A loop tryptophan, with its broad indole ring, is the most distinctive residue of the site considered here on Arenibacter pyruvate kinase. The target sequence, which may be a single domain of the enzyme, is: MEDLKVGDKLYNVSQNGFGDFYRYSFSEVVRLTKTLAILDNGVRLRNKPVKSLINYEIGYALATNRWVYWHMVSNEILRRAEKENEVIAIHDWFGDRSFNFLEKTMIYNLFKEKGIL

The binder is a 118-residue nanobody that starts as: EVQLVESGGGLVQPGGSLTLSCAASGSSLSRHNFAWYRQAPGKKRELVAGIAPGGSQGYADSVKGRFTISRDNAKNSVYLQMNSLRAEDTAVYYCAVAHRELPVFSHWGQGTLVTVSS

Structure prediction before any mutation:
Amino acid sequence: MEDLKVGDKLYNVSQNGFGDFYRYSFSEVVRLTKTLAILDNGVRLRNKPVKSLINYEIGYALATNRWVYWHMVSNEILRRAEKENEVIAIHDWFGDRSFNFLEKTMIYNLFKEKGIL
Amino acid sequence: EVQLVESGGGLVQPGGSLTLSCAASGSSLSRHNFAWYRQAPGKKRELVAGIAPGGSQGYADSVKGRFTISRDNAKNSVYLQMNSLRAEDTAVYYCAVAHRELPVFSHWGQGTLVTVSS
């Protein structure tokens, strides 16, 4: 495991309340101090790889909270995030709007076709 | 399906003690991290304590020395012993278990209310 360098790409994942969705945040190291890595979103991490207390995966803890971790981005994480963020966008779109009659009819017909109704 | 049920909350005077319990069902979670979170009215949910399968523990600075987390893998349960309670400890307390593949807590209980008041 290595100390962070400028340009390293990191992510954090959280569950949306009590829901079934995982929200991914991505950032990049833009500056180092003696003991910290500073991300472009303002997050400050301890620049020392440690085992996360969440699932034992190696990560970098927040400077002020050893229970929040950011982890190195991988292709698998990018794939998971793309799929999950699409689901979240759909969820948020439905939650934030009223549907007109045409839209309701289209949704109902699709659900009927799929045997959901 | 994994279910987590908290119990043991209640009303207690400042300086008092309570023990919270979290019983897990639906799957054996002996190899997972557990944690206790709390949420006071109008505030964000905050991590209180965590415990690893091997027994390593962690605590928020605000509760260190007063709260103790423990686990009983045979009962698939996690406990939070809360001593020297203060008014600022008033919150709904939630038990959580970590996701197997992601560094995130994936399952949460419904919560148990702890009120510290004269």
């Amino acid at each position: 495991m290595e100390d962070l360098k400028v340009g390293d790409k990191l992510y954090n994942v959280s569950q949306n309340g009590f829901g079934d969705f995982y929200r991914y945040s991505f950032s990049e190291v833009v500056r180092l101090t003696k003991t910290l890595a500073i991300l472009d979103n303002g997050v400050r991490l301890r620049n020392k790889p440690v085992k996360s207390l969440i699932n034992y995966e190696i990560g970098y803890a927040l400077a002020t909270n050893r229970w929040v971790y950011w982890h190195m981005v991988s292709n698998e994480i990018l794939r998971r995030a793309e799929k999950e963020n699409e689901v979240i966008a759909i969820h948020d779109w439905f939650g934030d709007r009223s549907f007109n009659f045409l839209e309701k009819t289209m949704i109902y017909n699709l659900f009927k076709e799929k045997g959901i109704l | 399906e994994v279910q987590l049920v908290e119990s043991g909350g209640g009303l207690v005077q400042p300086g008092g003690s309570l023990t919270l319990s979290c019983a897990a069902s639906g799957s054996s979670l002996s190899r997972h991290n557990f944690a206790w979170y709390r949420q006071a009215p109008g505030k964000k949910r905050e991590l209180v304590a965590g415990i690893a399968p091997g027994g390593s523990q962690g605590y928020a600075d605000s509760v260190k020395g007063r709260f103790t987390i423990s686990r009983d893998n045979a009962k698939n349960s996690v406990y939070l012993q809360m001593n020297s309670l203060r008014a600022e400890d008033t919150a709904v307390y939630y038990c959580a278990v970590a996701h197997r593949e992601l560094p995130v807590f994936s399952h949460w209980g419904q919560g148990t209310l702890v009120t510290v008041s004269s």

All structures and binding outcomes are computer predictions, and none is measured. Numbering runs sequentially along each chain and follows no antibody scheme.

For the candidate with G to D at position 58, the interface is predicted to bind better. The starting design has no reliable placement on the target, whereas D58, in CDR2, now rests against target L53 and W67. Replacing glycine may supply contact surface and steady the backbone. The edit is kept.

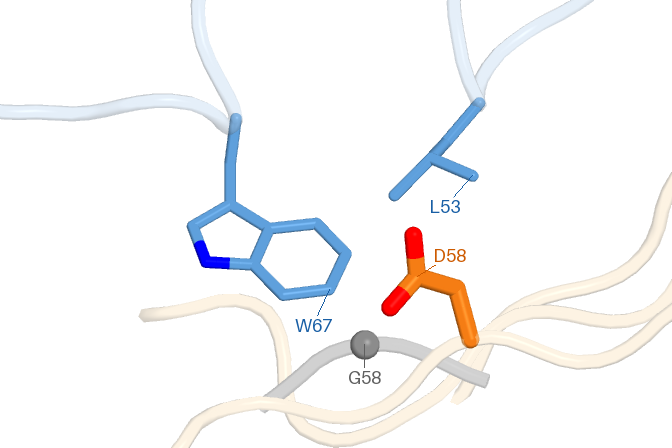
G to D at position 58 beside target L53 and W67, with the old residue in gray, the new in orange and the target's in blue. In every panel, a dashed line is a polar contact in that particular model; only those that persist from model to model count as bonds in the text.

If the binder is edited by N to A at position 33, H to D at position 99 and P to N at position 103, it is expected to bind more strongly. In a shifted pose, CDR3 residue N103 hydrogen-bonds to target S52 and H71, which proline's side chain cannot do. A33, in CDR1, still meets target I54 but gives up asparagine's bonds to the target backbone, and D99, in CDR3, only grazes target Y22, where histidine packed. The edits share the credit and all carry forward.

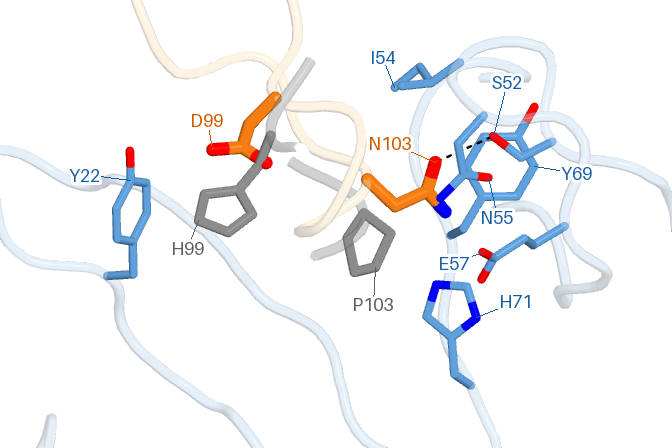
P to N at position 103 and H to D at position 99, with target residues including Y22, S52, N55 and H71.

The candidate with D to M at position 58, E to Y at position 101 and S to L at position 106 shows greatly reduced predicted binding. No dependable pose remains. Binder E101 loses its salt bridge to target R80, and the contacts of D58 with target W67 and of S106 with target Q15 and Y22 are also at stake, so the cause is unresolved. The edits are dropped.

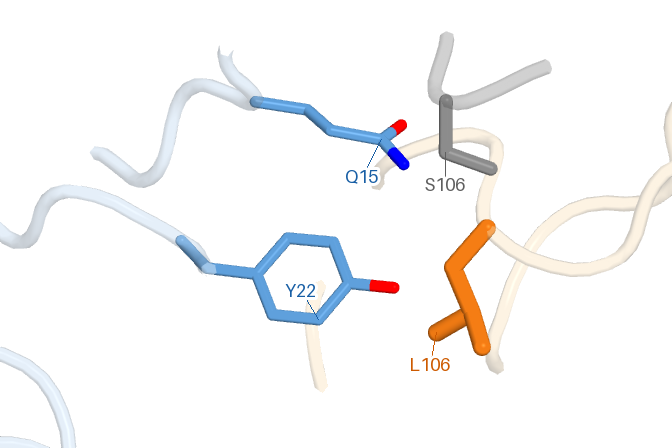
S to L at position 106, with target Q15 and Y22.

Following N to D at position 103, the modelled complex shows severely impaired binding and cannot be placed reliably. Aspartate has asparagine's shape but is charged and cannot donate a hydrogen bond, which suggests that target S52 and H71 prefer a neutral amide. N103 stays.

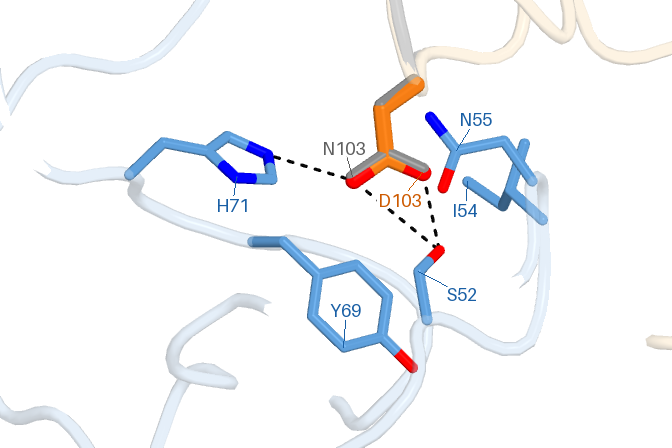
N to D at position 103, with target S52, I54, N55, Y69 and H71.

Combining D to V at position 58, A to I at position 98 and L to V at position 102 is likely to be highly detrimental relative to the best design so far. The original residues lie against target W67, I54 and Y22, respectively, while the candidate has no settled pose and is discarded. Each replacement branches near the backbone and may fit poorly, but none is isolated here.

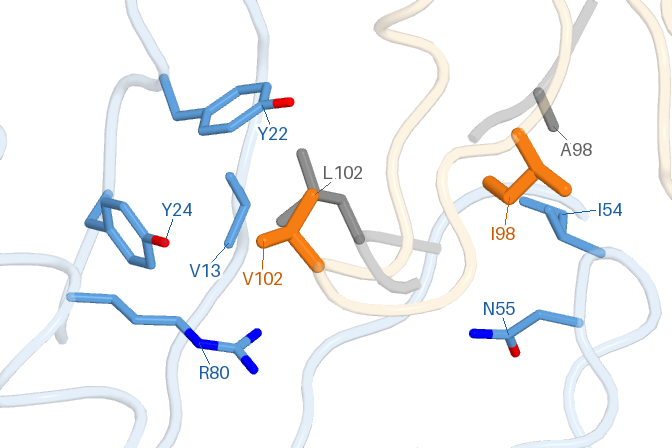
L to V at position 102 and A to I at position 98, with target residues including Y22 and I54.

For the candidate with D to I at position 58 alone, the computed interface is far worse. Exchanging the aspartate beside target W67 for a branched hydrocarbon suffices to lose the pose, so the earlier hydrophobic replacements here may also have done harm. D58 is retained.

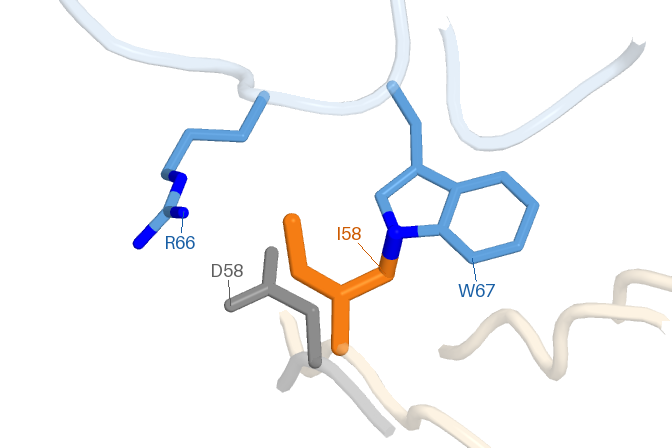
D to I at position 58, with target R66 and W67.

If the binder is edited by F to D at position 105, it is predicted to bind much less strongly. This CDR3 ring lies against target W67, whereas aspartate hydrogen-bonds to target S14 in a shifted pose. Contacts appear elsewhere with target F18 and Y22, but others with Y56 and I54 vanish. The ring probably anchors the binder's orientation, and it stays.

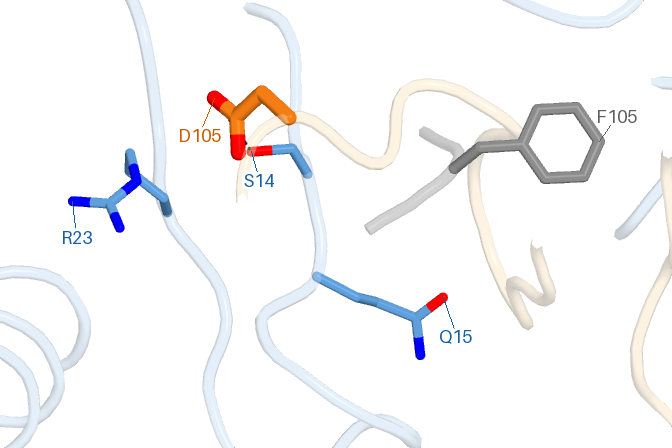
F to D at position 105, with the old binder laid onto the new pose beside target S14, Q15 and R23.

The candidate with S to D at position 56 shows improved predicted binding and becomes the best design so far. Either residue at this CDR2 position only brushes target L53 and W67, so the contacts do not explain the gain.

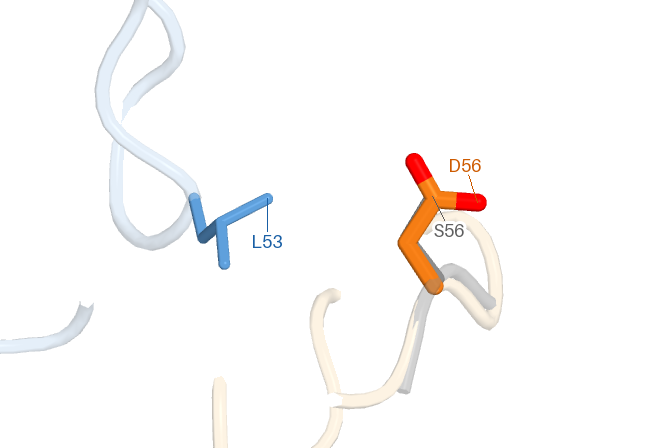
S to D at position 56, with target L53.

Following N to L at position 103, the complex shows impaired binding in the model. Leucine lies against target I54, N55 and H71 but forfeits the hydrogen bonds to S52 and H71. Nonpolar contact apparently compensates only in part, although it is better tolerated than aspartate's charge. N103 again stays.

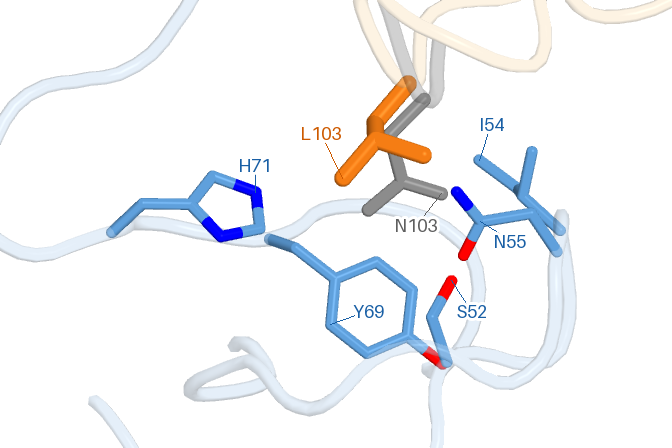
N to L at position 103, with target S52, I54, N55, Y69 and H71.

V to L at position 104 is likely beneficial for binding and carries forward. In CDR3, valine only skims target V13, S14 and I54, while the longer leucine settles against S14. Framework residues R45, Y94 and W108 also come to meet target F18, so part of the gain may arise away from the edit.

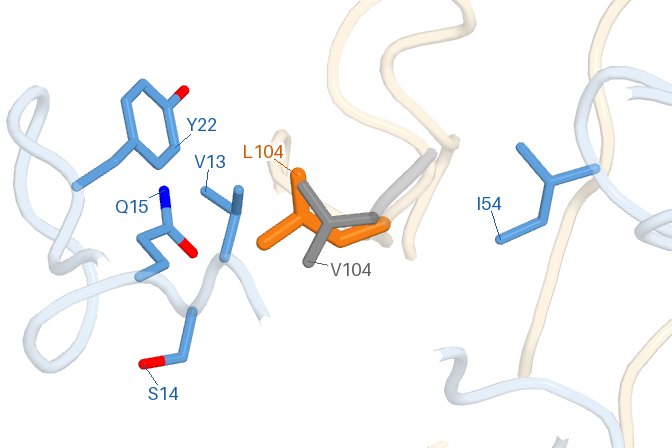
V to L at position 104, with target V13, S14, Q15, Y22 and I54.

For the candidate with S to Y at position 106, the interface is predicted to bind far worse. Tyrosine touches target Q15 but loses the backbone hydrogen bond to it and the contact with target Y22. The framework also releases target F18, suggesting that the large ring props the surfaces apart. The edit is rejected.

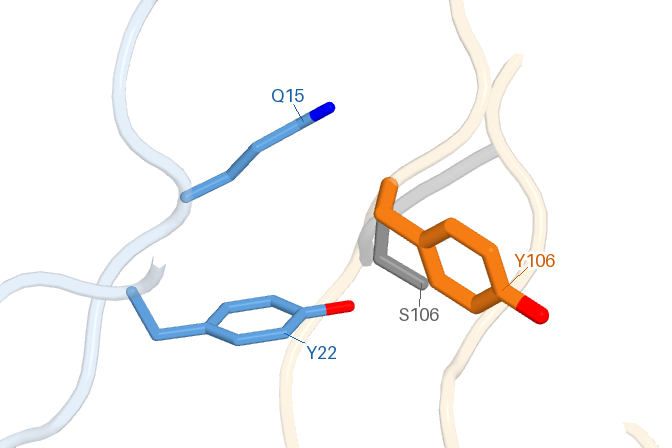
S to Y at position 106, with target Q15 and Y22.

If the binder takes G to N at position 54, L to T at position 102 and S to G at position 106, it is expected to bind far more weakly. The original residues provide backbone hydrogen bonds to target Y56 and Q15 and packing against Y22. With no credible pose left, the loss cannot be apportioned, and none of the edits is kept.

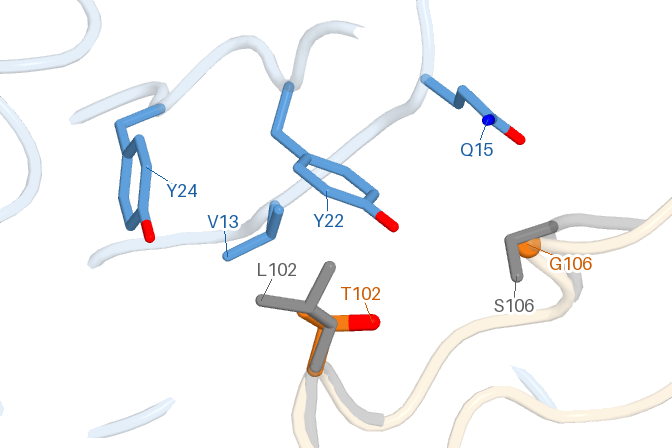
L to T at position 102 and S to G at position 106, with target V13, Q15, Y22 and Y24.

The candidate with D to N at position 58 shows essentially unchanged predicted binding. Both residues lie against target R66 and W67 and make a backbone hydrogen bond to W67. Given the isoleucine result, a compact polar shape seems to matter more than charge. D58 remains.

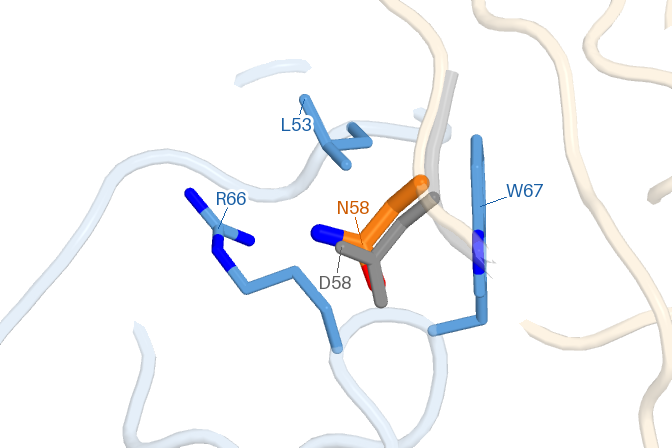
D to N at position 58, with target L53, R66 and W67.

Following A to G at position 98, the modelled complex binds about as well as before. Removing this CDR3 methyl group leaves only faint contact with target I54, so its packing probably contributes little. The edit is not adopted.

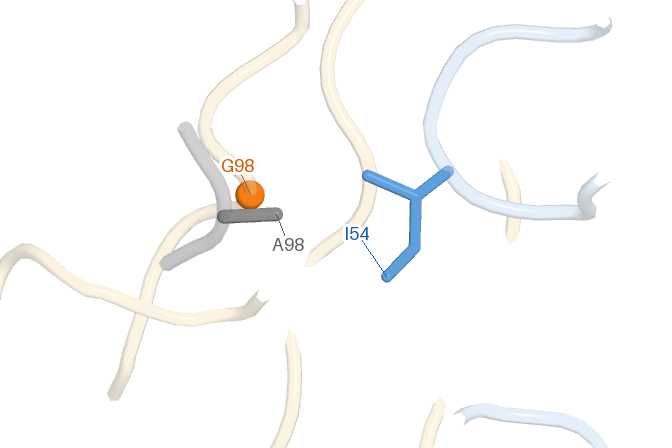
A to G at position 98, with target I54.

Together, G to S at position 50, R to L at position 100 and F to Y at position 105 are likely very detrimental to binding. Position 50, in CDR2, stays marginal to target W67, and L100, in CDR3, preserves the backbone bond to target N55. Y105 keeps target I54 but loses W67, and binder G54 loses its bond to target Y56. The added hydroxyl at 105 is a plausible but unproven cause, and the set is dropped.

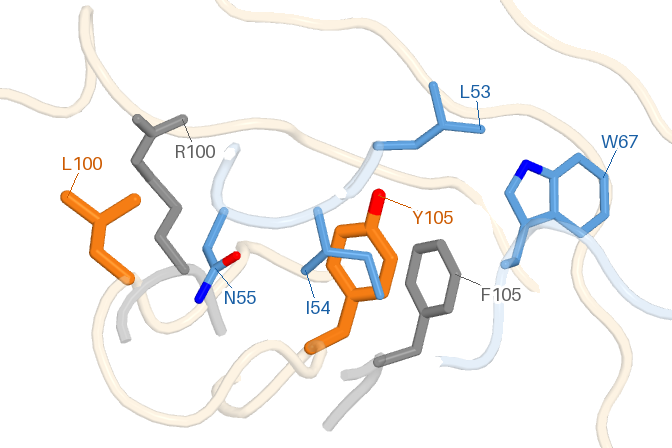
F to Y at position 105 and R to L at position 100, with target L53, I54, N55 and W67.

For the candidate with I to V at position 51, the interface is predicted to bind much the same. Both CDR2 side chains hardly reach target W67, so shortening presumably removes little of use. I51 stays.

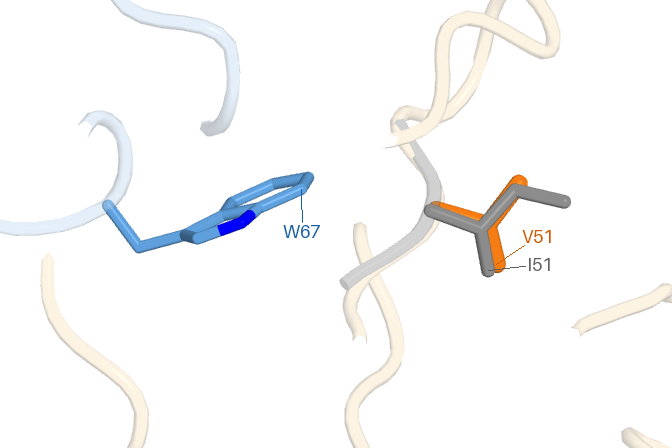
I to V at position 51, with target W67.

If the binder is edited by A to G at position 98, L to S at position 104 and S to G at position 106, it is expected to bind much less strongly. These positions lose their packing on target I54, S14 and Y22 and the bond to Q15, and binder W108 leaves target F18. New contacts, including a salt bridge from binder D56 to target R66, do not compensate. Since G98 alone is neutral, suspicion falls on the other edits or their combination. All are discarded.

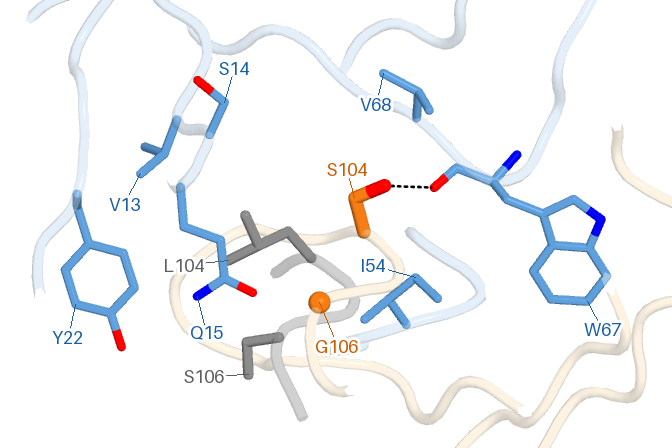
L to S at position 104 and S to G at position 106, with target residues including S14, Q15 and Y22.

The candidate with A to I at position 33 shows sharply reduced predicted binding and has no trustworthy pose. Alanine already touches target I54, so a bulky, branched side chain may not fit. A33 is retained.

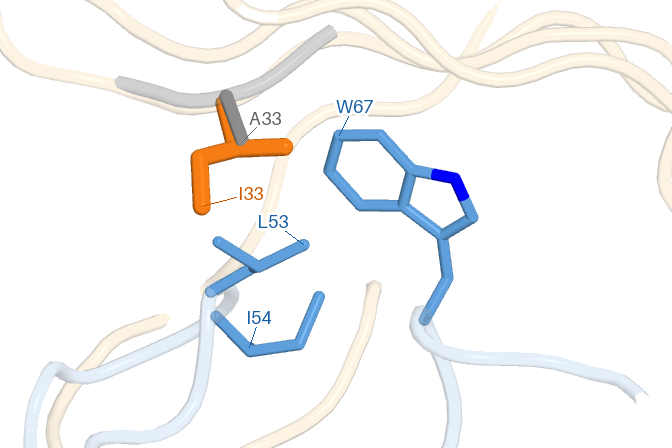
A to I at position 33, with target L53, I54 and W67.

The best design overall carries A33, D56, D58, D99, N103 and L104 in place of the starting residues. It is predicted to bind far better than the start, with moderate confidence in its interface. Its sequence is: EVQLVESGGGLVQPGGSLTLSCAASGSSLSRHAFAWYRQAPGKKRELVAGIAPGGDQDYADSVKGRFTISRDNAKNSVYLQMNSLRAEDTAVYYCAVADRELNLFSHWGQGTLVTVSS

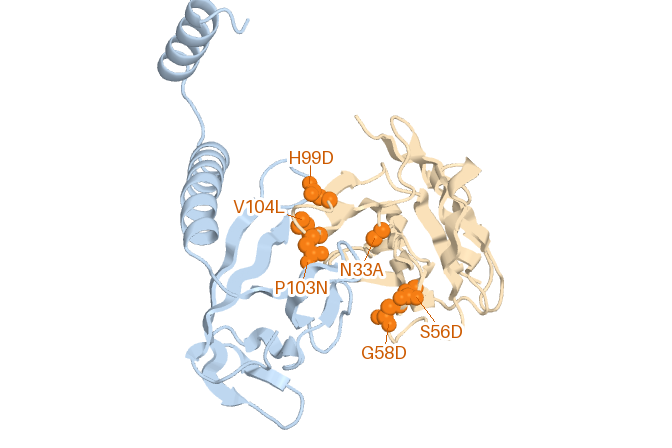
The final complex, with the target in pale blue, the binder in pale orange and the side chains that differ from the start as orange spheres.

The predictions favor a binder that meets target W67 with phenylalanine at 105 and a compact polar residue, D or N, at 58, and that offers target S52 and H71 a neutral amide at 103. They favor alanine at 33 against target I54, serine at 106 beside target Q15 and Y22, and leucine at 104, which accompanies framework packing on target F18. Aspartate at 56 helps for unclear reasons, while positions 51 and 98 tolerate trimming. They disfavor hydrophobic replacements at 58, aspartate or leucine at 103, aspartate at 105, bulk at 33 or 106, and shrinking several CDR3 side chains at once.